Q: The target is a bacterial acyl dehydratase: MLTFADFQPGQSFALGRRSLSAAEIKAFAADYDPQPFHTDETAAAASAFEGLCASGWQTAGVFMRLFVDGLLHRTASMGSPGVDALRWLAPVRPDQDLEGRATVEAVKPSRSRPDRGFVTFRCELLDAATGTVVFTMTAPLMIGTGG

The starting design is a 74-residue minibinder: SRKRDFSFDENDVIDLAASDLMAFVRRLIDSGRYTLDEVRREAARRFGEEISAESIDRLLEFFRRKGILRKLRQ

Structure prediction before any mutation:
């Protein structure tokens, strides 16, 4: 299990790949973000997005699943106080092959809690075929020191 | 080399196999039951088809600089 000491600024982790079907996009949007360009292909084609695209919140969920499966599951993760600078940079289309990437921006020991430290990740989701970044955020994670 | 190389302490991309190697090696070190040579040998046995011996050595050097190797059996 990786602990706080295992992380250093400049490390970059490839987290794996994921795509969303049109059916998955519509199902998420029906429950959480039912704007016409996320639910109705005809309305989406007529919209400024020029076709069906995933809710930005679904895109963030895709990244988090890749983050957990590709890295955090192997770490002494203790959760996060939140995220910063969340951006949706490009539409995410049905069947687009998305790759997750997390880069360590900073590491900081906890001043008050010696059982943990903060590892700040710059998080990205990108089109695996083109390298276009579609989603970014900055995520401080509390990671245990182990023992 | 035909096997992948990783630096672990530079702006290189650590893929799923390399992060599995990190976790595996860390588990062996933390047990206190292995010498450095034994850890190197176990890592090469498990990951040697995918990851170069040079990368395993770079990982061990990274852990040495972080003070992690102090947990090894002497």
């Amino acid at each position: 299990m990786l602990t706080f000491a295992d992380f250093q600024p400049g490390q970059s982790f490839a987290l794996g790949r994921r795509s969303l079907s049109a059916a998955e996009i519509k199902a998420f949007a029906a429950d959480y973000d039912p704007q016409p360009f996320h639910t109705d292909e005809t309305a989406a084609a007529a919209s400024a997005f020029e076709g069906l695209c995933a809710s930005g919140w679904q895109t963030a969920g895709v990244f988090m699943r890749l983050f957990v499966d590709g890295l955090l599951h192997r770490t002494a993760s203790m959760g996060s106080p939140g995220v910063d600078a969340l951006r949706w940079l490009a539409p995410v289309r049905p069947d687009q092959d998305l790759e997750g990437r997390a880069t360590v921006e900073a590491v900081k020991p906890s001043r008050s809690r010696p059982d943990r430290g903060f590892v700040t990740f710059r998080c990205e989701l990108l089109d695996a075929a083109t390298g276009t970044v579609v989603f970014t955020m900055t995520a401080p994670l509390m990671i245990g020191t182990g023992g | 080399s035909r096997k992948r190389d990783f630096s672990f302490d530079e702006n290189d991309v650590i893929d799923l196999a390399a992060s599995d190697l990190m976790a595996f090696v860390r588990r062996l070190i933390d047990s206190g039951r292995y010498t450095l040579d034994e850890v190197r040998r176990e890592a090469a046995r498990r990951f040697g088809e995918e990851i170069s011996a040079e990368s395993i050595d770079r990982l061990l050097e990274f852990f040495r600089r972080k003070g992690i190797l102090r947990k090894l059996r002497q």

Where do they meet?

A: A binder loop pairs with the target strand spanning Gly10 to Ala14. Binder helices 1 and 3 cover the neighboring surface, around target Asp6 and Arg74. All structures and binding outcomes here are computed predictions, and none comes from an assay.

Q: Call the best design so far the template. What happens with E10L, A23V and K66T?

A: Binder Glu10 grazes target Gly10 and Gln11, Ala23 rests against target Leu2 and Arg74, and Lys66 hydrogen-bonds to the target's Phe7 backbone. The mutant is inferior by the score and has no reliable pose. Threonine may be too short to replace lysine's bond.

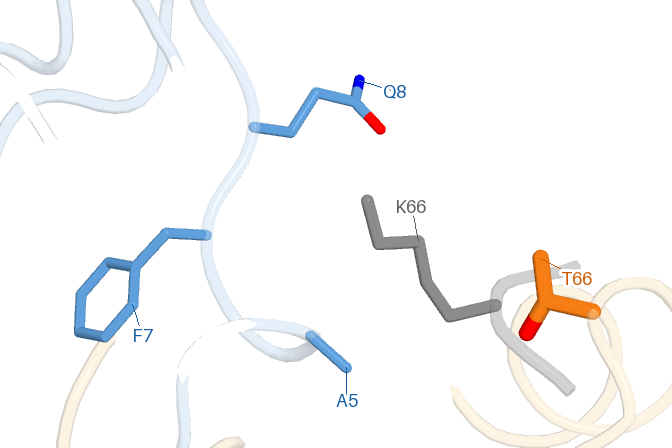
K66T overlaid on the template pose, with the old side chain gray, the new one orange, and target Ala5, Phe7 and Gln8 blue. Throughout, dashed lines are the polar contacts of just the one model drawn; the text follows the consensus of the predictions, so the two can differ.

Q: What about F8S, D9P and F63P?

A: Binder Phe8 and Asp9 make backbone hydrogen bonds to target Gln11 and Gln8, respectively, while Phe63 brushes target Asp6. By the score, this mutant is inferior. Its placement is uncertain, but prolines could distort both the loop and helix 3.

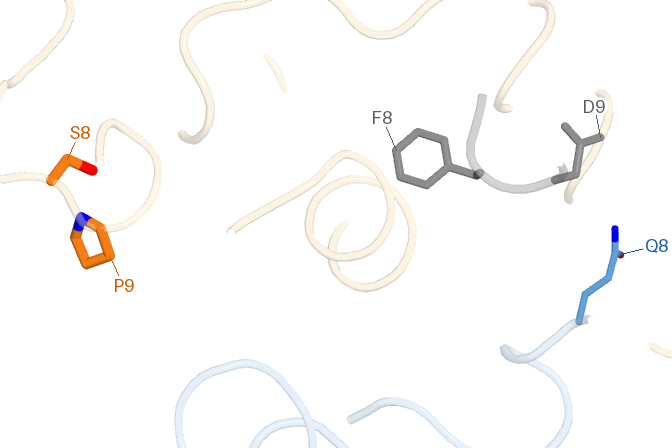
D9P and F8S overlaid on the template pose near target Gln8.

Q: And M22N?

A: Binder Met22, in helix 1, lightly touches target Leu2, Asp6, Gln11 and Phe13. The result is inferior by the score, without a dependable pose. A short polar amide probably suits this partly greasy patch poorly.

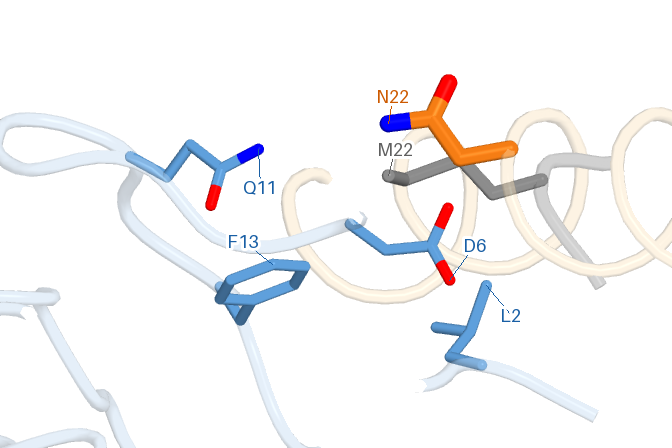
M22N overlaid on the template pose near target Leu2, Asp6, Gln11 and Phe13.

Q: How does F63Y fare?

A: Binder Phe63, in helix 3, only skims target Asp6. This mutant is far superior by the score and becomes the template. Tyr63 lies against that aspartate and hydrogen-bonds to it, so the added hydroxyl likely explains the gain.

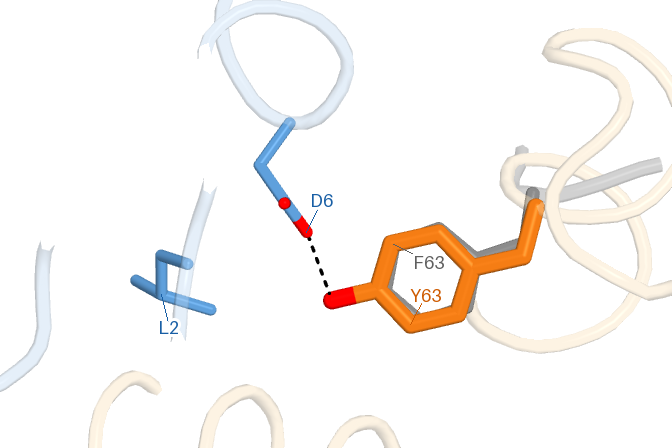
F63Y beside target Leu2 and Asp6.

Q: What about F62I, next door?

A: Binder Phe62 leans on target Asp6 and Gln8. The score rates the mutant far inferior, and no trustworthy pose emerges. Branched isoleucine probably cannot reproduce the ring's broad contact.

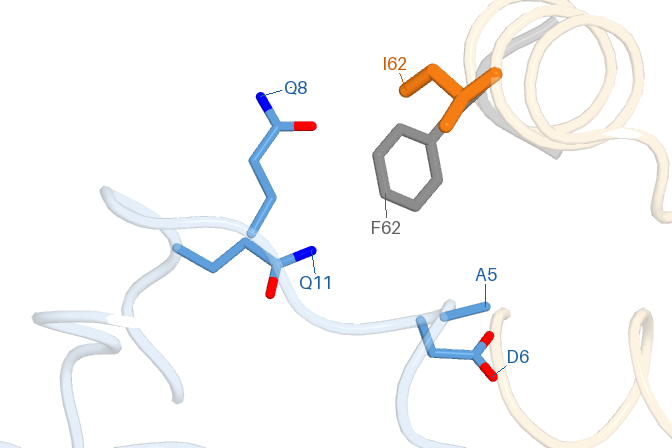
F62I overlaid on the template pose near target Asp6 and Gln8.

Q: And N11E?

A: Asn11, in the binder loop, grazes target Gly10. This mutant is far inferior by the score and cannot be placed reliably. That faint original contact does not explain so large a drop.

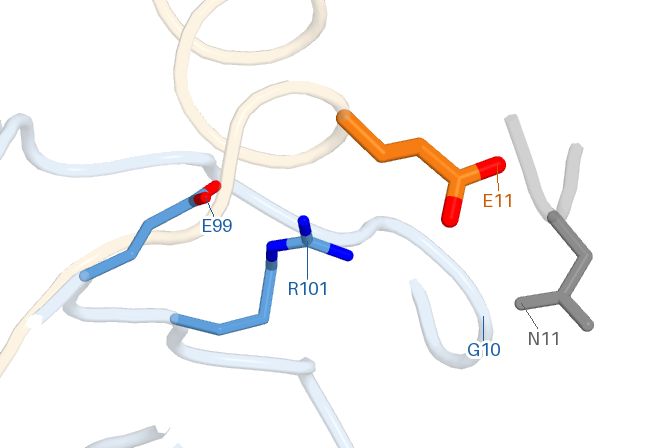
N11E overlaid on the template pose near target Gly10, Glu99 and Arg101.

Q: What do E10Q, D12T and R26N do?

A: Binder Glu10 and Asp12 skim the target strand. Arg26, in helix 1, hydrogen-bonds to target Thr3 and forms a salt bridge with target Asp6. The combination is far inferior by the score, with no clear pose. Losing arginine's charge and reach is a plausible cause.

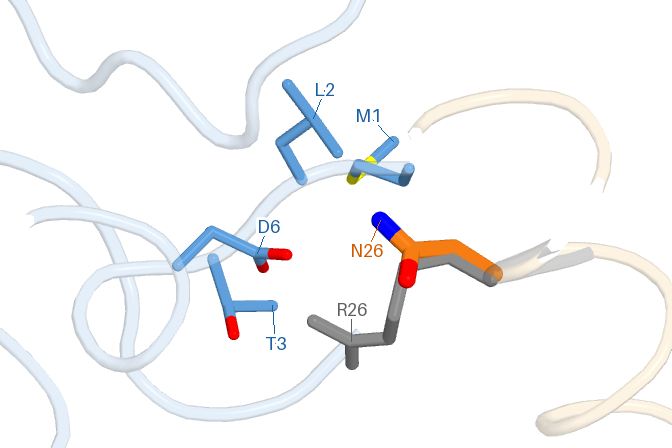
R26N overlaid on the template pose near target Thr3 and Asp6.

Q: How about L16A?

A: Binder Leu16, in helix 1, sits against target Leu15 and Gly70. The mutant is inferior by the score. Ala16 only brushes target Ala14 and Arg74. Binder Ser19 gains a hydrogen bond to that arginine, apparently too little to offset the lost packing.

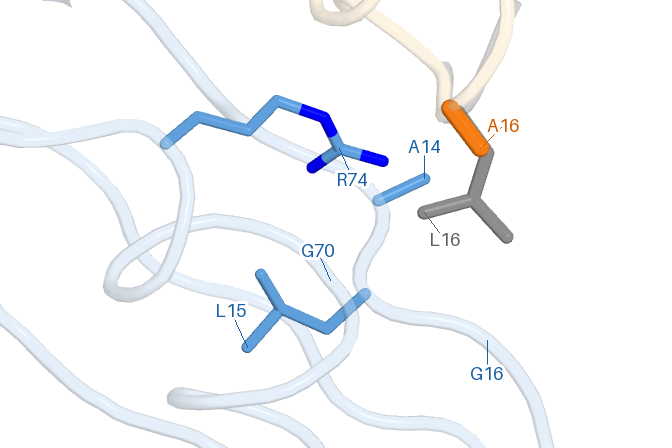
L16A among target Ala14, Leu15, Gly70 and Arg74.

Q: And L16A together with D9G and D12A?

A: Besides those leucine contacts, binder Asp9 has a backbone bond to target Gln8, and Asp12 grazes target Ser12. This mutant is superior by the score, so all three mutations carry forward. Ala12 pairs backbone to backbone with target Ser12, although Gly9 loses the Gln8 bond and some packing disappears. Since L16A alone is inferior, the loop mutations probably supply the gain, perhaps by easing strand pairing.

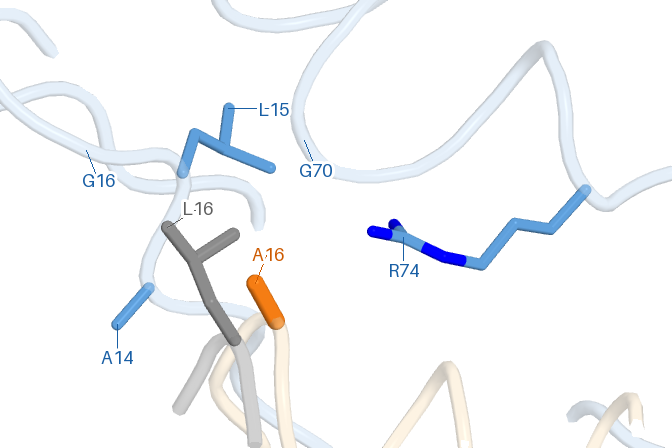
L16A in the triple mutant, with target Ala14, Leu15, Gly70 and Arg74.

Q: What follows from G9M and A16G?

A: Binder Gly9 lightly touches target Gln8 and Gln11, as Ala16 does target Ala14 and Arg74. By the score, the pair is far inferior. Contacts change too little to explain it, though glycine may destabilize helix 1 and methionine may restrict the loop.

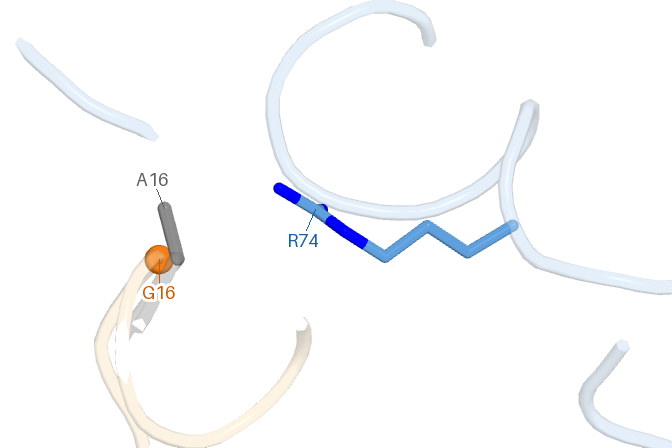
A16G near target Arg74.

Q: What about E10S, R26N and Y63F?

A: Binder Glu10 skims target Gln8 through Gly10, while Arg26 and Tyr63 both hold target Asp6. The mutant is far inferior by the score and lacks a reliable pose, probably because the aspartate loses both polar partners.

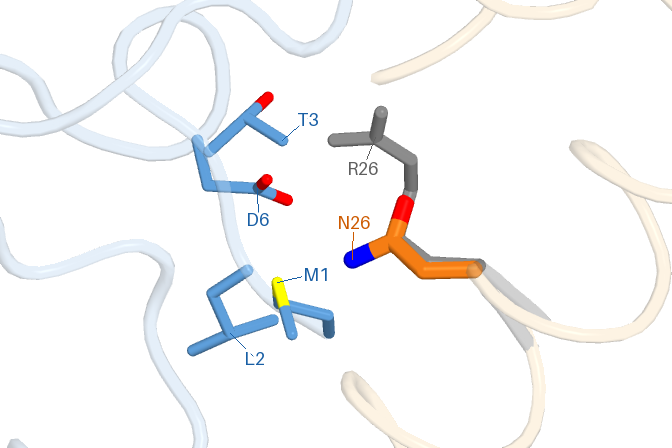
R26N in this combination, overlaid on the template pose near target Thr3 and Asp6.

Q: And N11D with S19I?

A: Binder Asn11 now pairs with the target's Gly10 backbone, and Ser19 hydrogen-bonds to target Arg74. Superior by the score, this mutant becomes the template. Asp11 keeps the pairing, Ile19 nestles against target Phe13, Leu71 and Arg74, and binder Phe62 regains its packing against target Gln8. Covering the hydrophobic patch likely helps, though neither mutation appears alone.

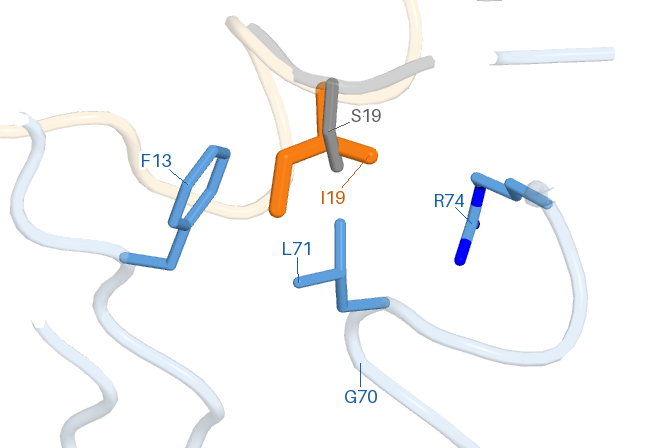
S19I among target Phe13, Gly70, Leu71 and Arg74.

Q: How do A12R, I14W and A23L fare?

A: Binder Ala12 and Ile14 pair with the target strand, and the isoleucine also rests on target Gln11 and Phe13. Ala23 grazes target Met1, Leu2 and Arg74. The result is far inferior by the score. Leu23 packs more closely and Trp14 keeps its backbone bonds, but those at binder positions 8, 11 and 12 vanish. The added bulk may displace the loop.

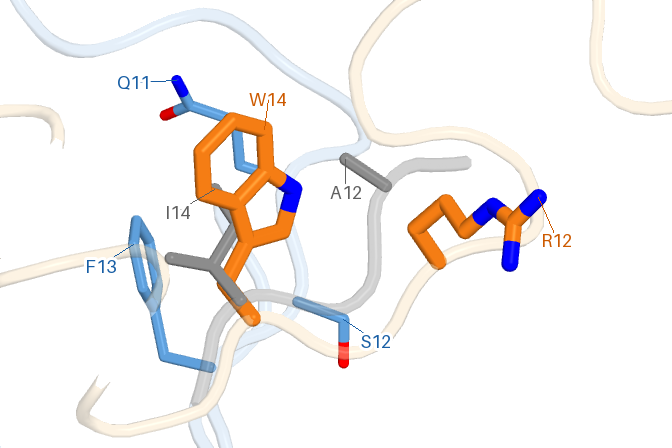
I14W and A12R beside target Gln11, Ser12 and Phe13.

Q: What about G9S, I19V and D57E?

A: Binder Gly9 brushes target Gln8, Gly10 and Gln11, Ile19 covers the hydrophobic patch, and Asp57 in helix 3 has no steady contact. The mutant is inferior by the score. Val19 keeps the same partners and Glu57 gains none, but binder Asp11 and Ala12 lose their strand pairing. The loop may need glycine's flexibility.

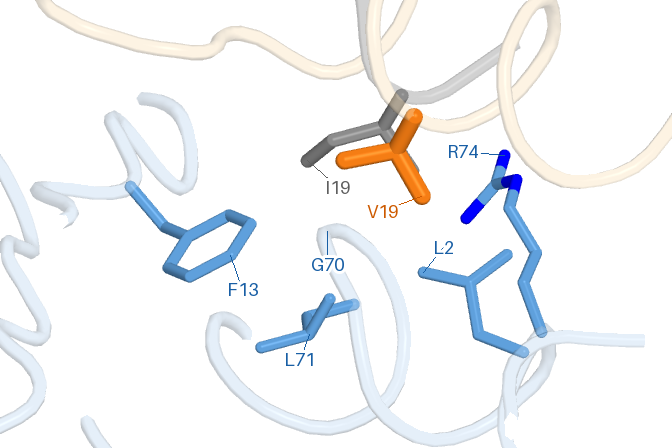
I19V among target Phe13, Leu71 and Arg74.

Q: And E10F, R26E and Y63F?

A: Binder Glu10 touches the target only lightly, whereas Arg26 and Tyr63 bond to target Asp6. The score marks this mutant far inferior, and its pose is uncertain. Glu26 would be expected to repel the aspartate, compounding the loss of tyrosine's hydroxyl.

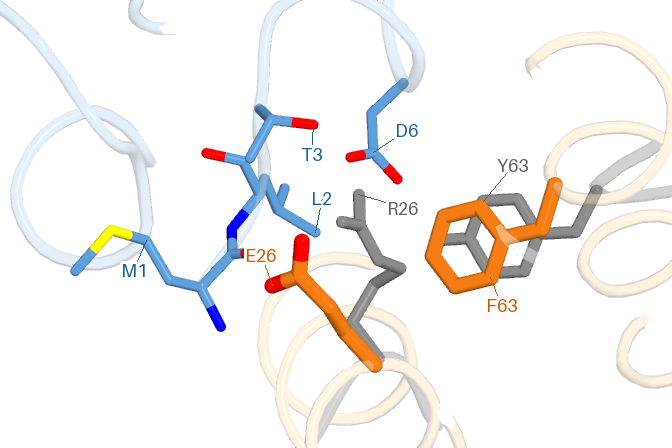
R26E and Y63F overlaid on the template pose near target Thr3 and Asp6.

Q: What happens with Y63F, K66A and I68L?

A: Binder Tyr63 bonds to target Asp6 and Lys66 to the target's Phe7 backbone, while loop residue Ile68 rests on target Ala5. This mutant is far inferior by the score. Leu68 contacts target Ala5 and Asp6, but both hydrogen bonds disappear, as does binder Phe8's backbone bond. Extra packing apparently cannot replace them.

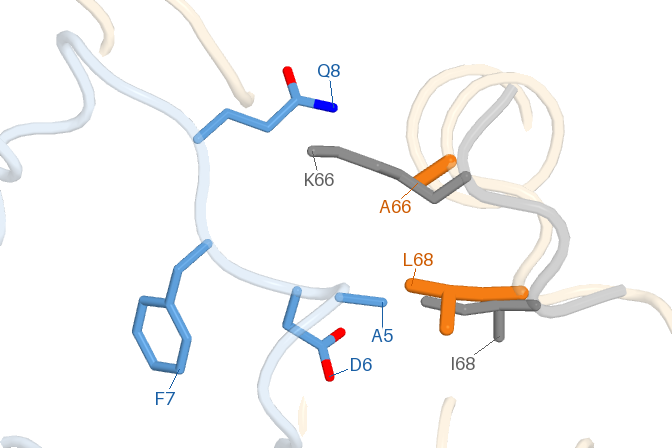
I68L and K66A beside target Ala5, Asp6, Phe7 and Gln8.

Q: How about E10Y and R26Q?

A: Binder Glu10 skims target Gln8 through Gly10, and Arg26 engages target Thr3 and Asp6. By the score, the mutant is far inferior. Tyr10 stays peripheral. Gln26 hydrogen-bonds to the aspartate but loses the salt bridge and the threonine bond, suggesting that a neutral donor is insufficient.

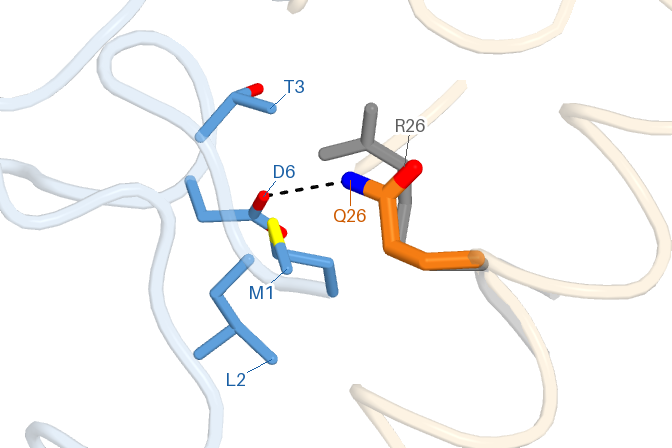
R26Q near target Thr3 and Asp6.

Q: Which design is best overall?

A: The one carrying D9G, N11D, D12A, L16A, S19I and F63Y. It is far superior to the start by the score, and its interface is confidently predicted.

Its sequence is: SRKRDFSFGEDAVIDAAAIDLMAFVRRLIDSGRYTLDEVRREAARRFGEEISAESIDRLLEFYRRKGILRKLRQ

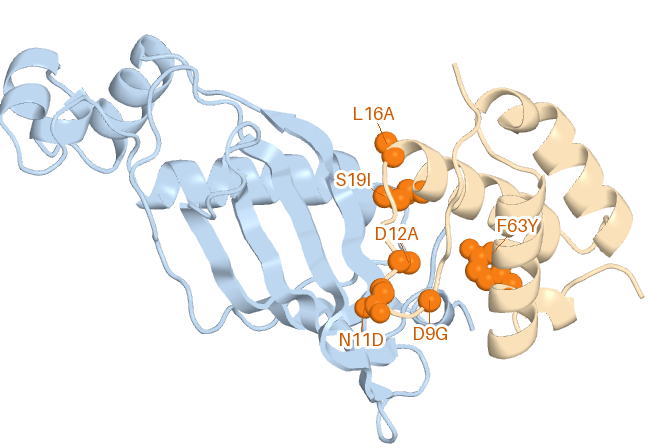
The final complex, with the target pale blue, the binder pale orange and side chains that differ from the start as orange spheres.

Q: What does this target want from a binder?

A: The predictions favor surrounding target Asp6 with a tyrosine at binder position 63, an aromatic ring at 62 and an arginine at 26. Single mutants support the first two, while the case for arginine rests on combinations. Binder Lys66 adds a long reach to the target backbone.

They also favor a loop that pairs with the target strand through binder positions 11, 12 and 14, with small residues at 9 and 12 and isoleucine at 14. In helix 1, hydrophobic Ile19 and Met22 cover the target's greasy surface, while binder Asp20 forms a salt bridge with target Arg74.

The changes to avoid, by these predictions, are removing or reversing the charge at binder position 26, dropping the hydroxyl at 63, and placing asparagine at 22 or glutamate at 11. Prolines and added loop bulk also look unfavorable, though that evidence comes from combined mutations.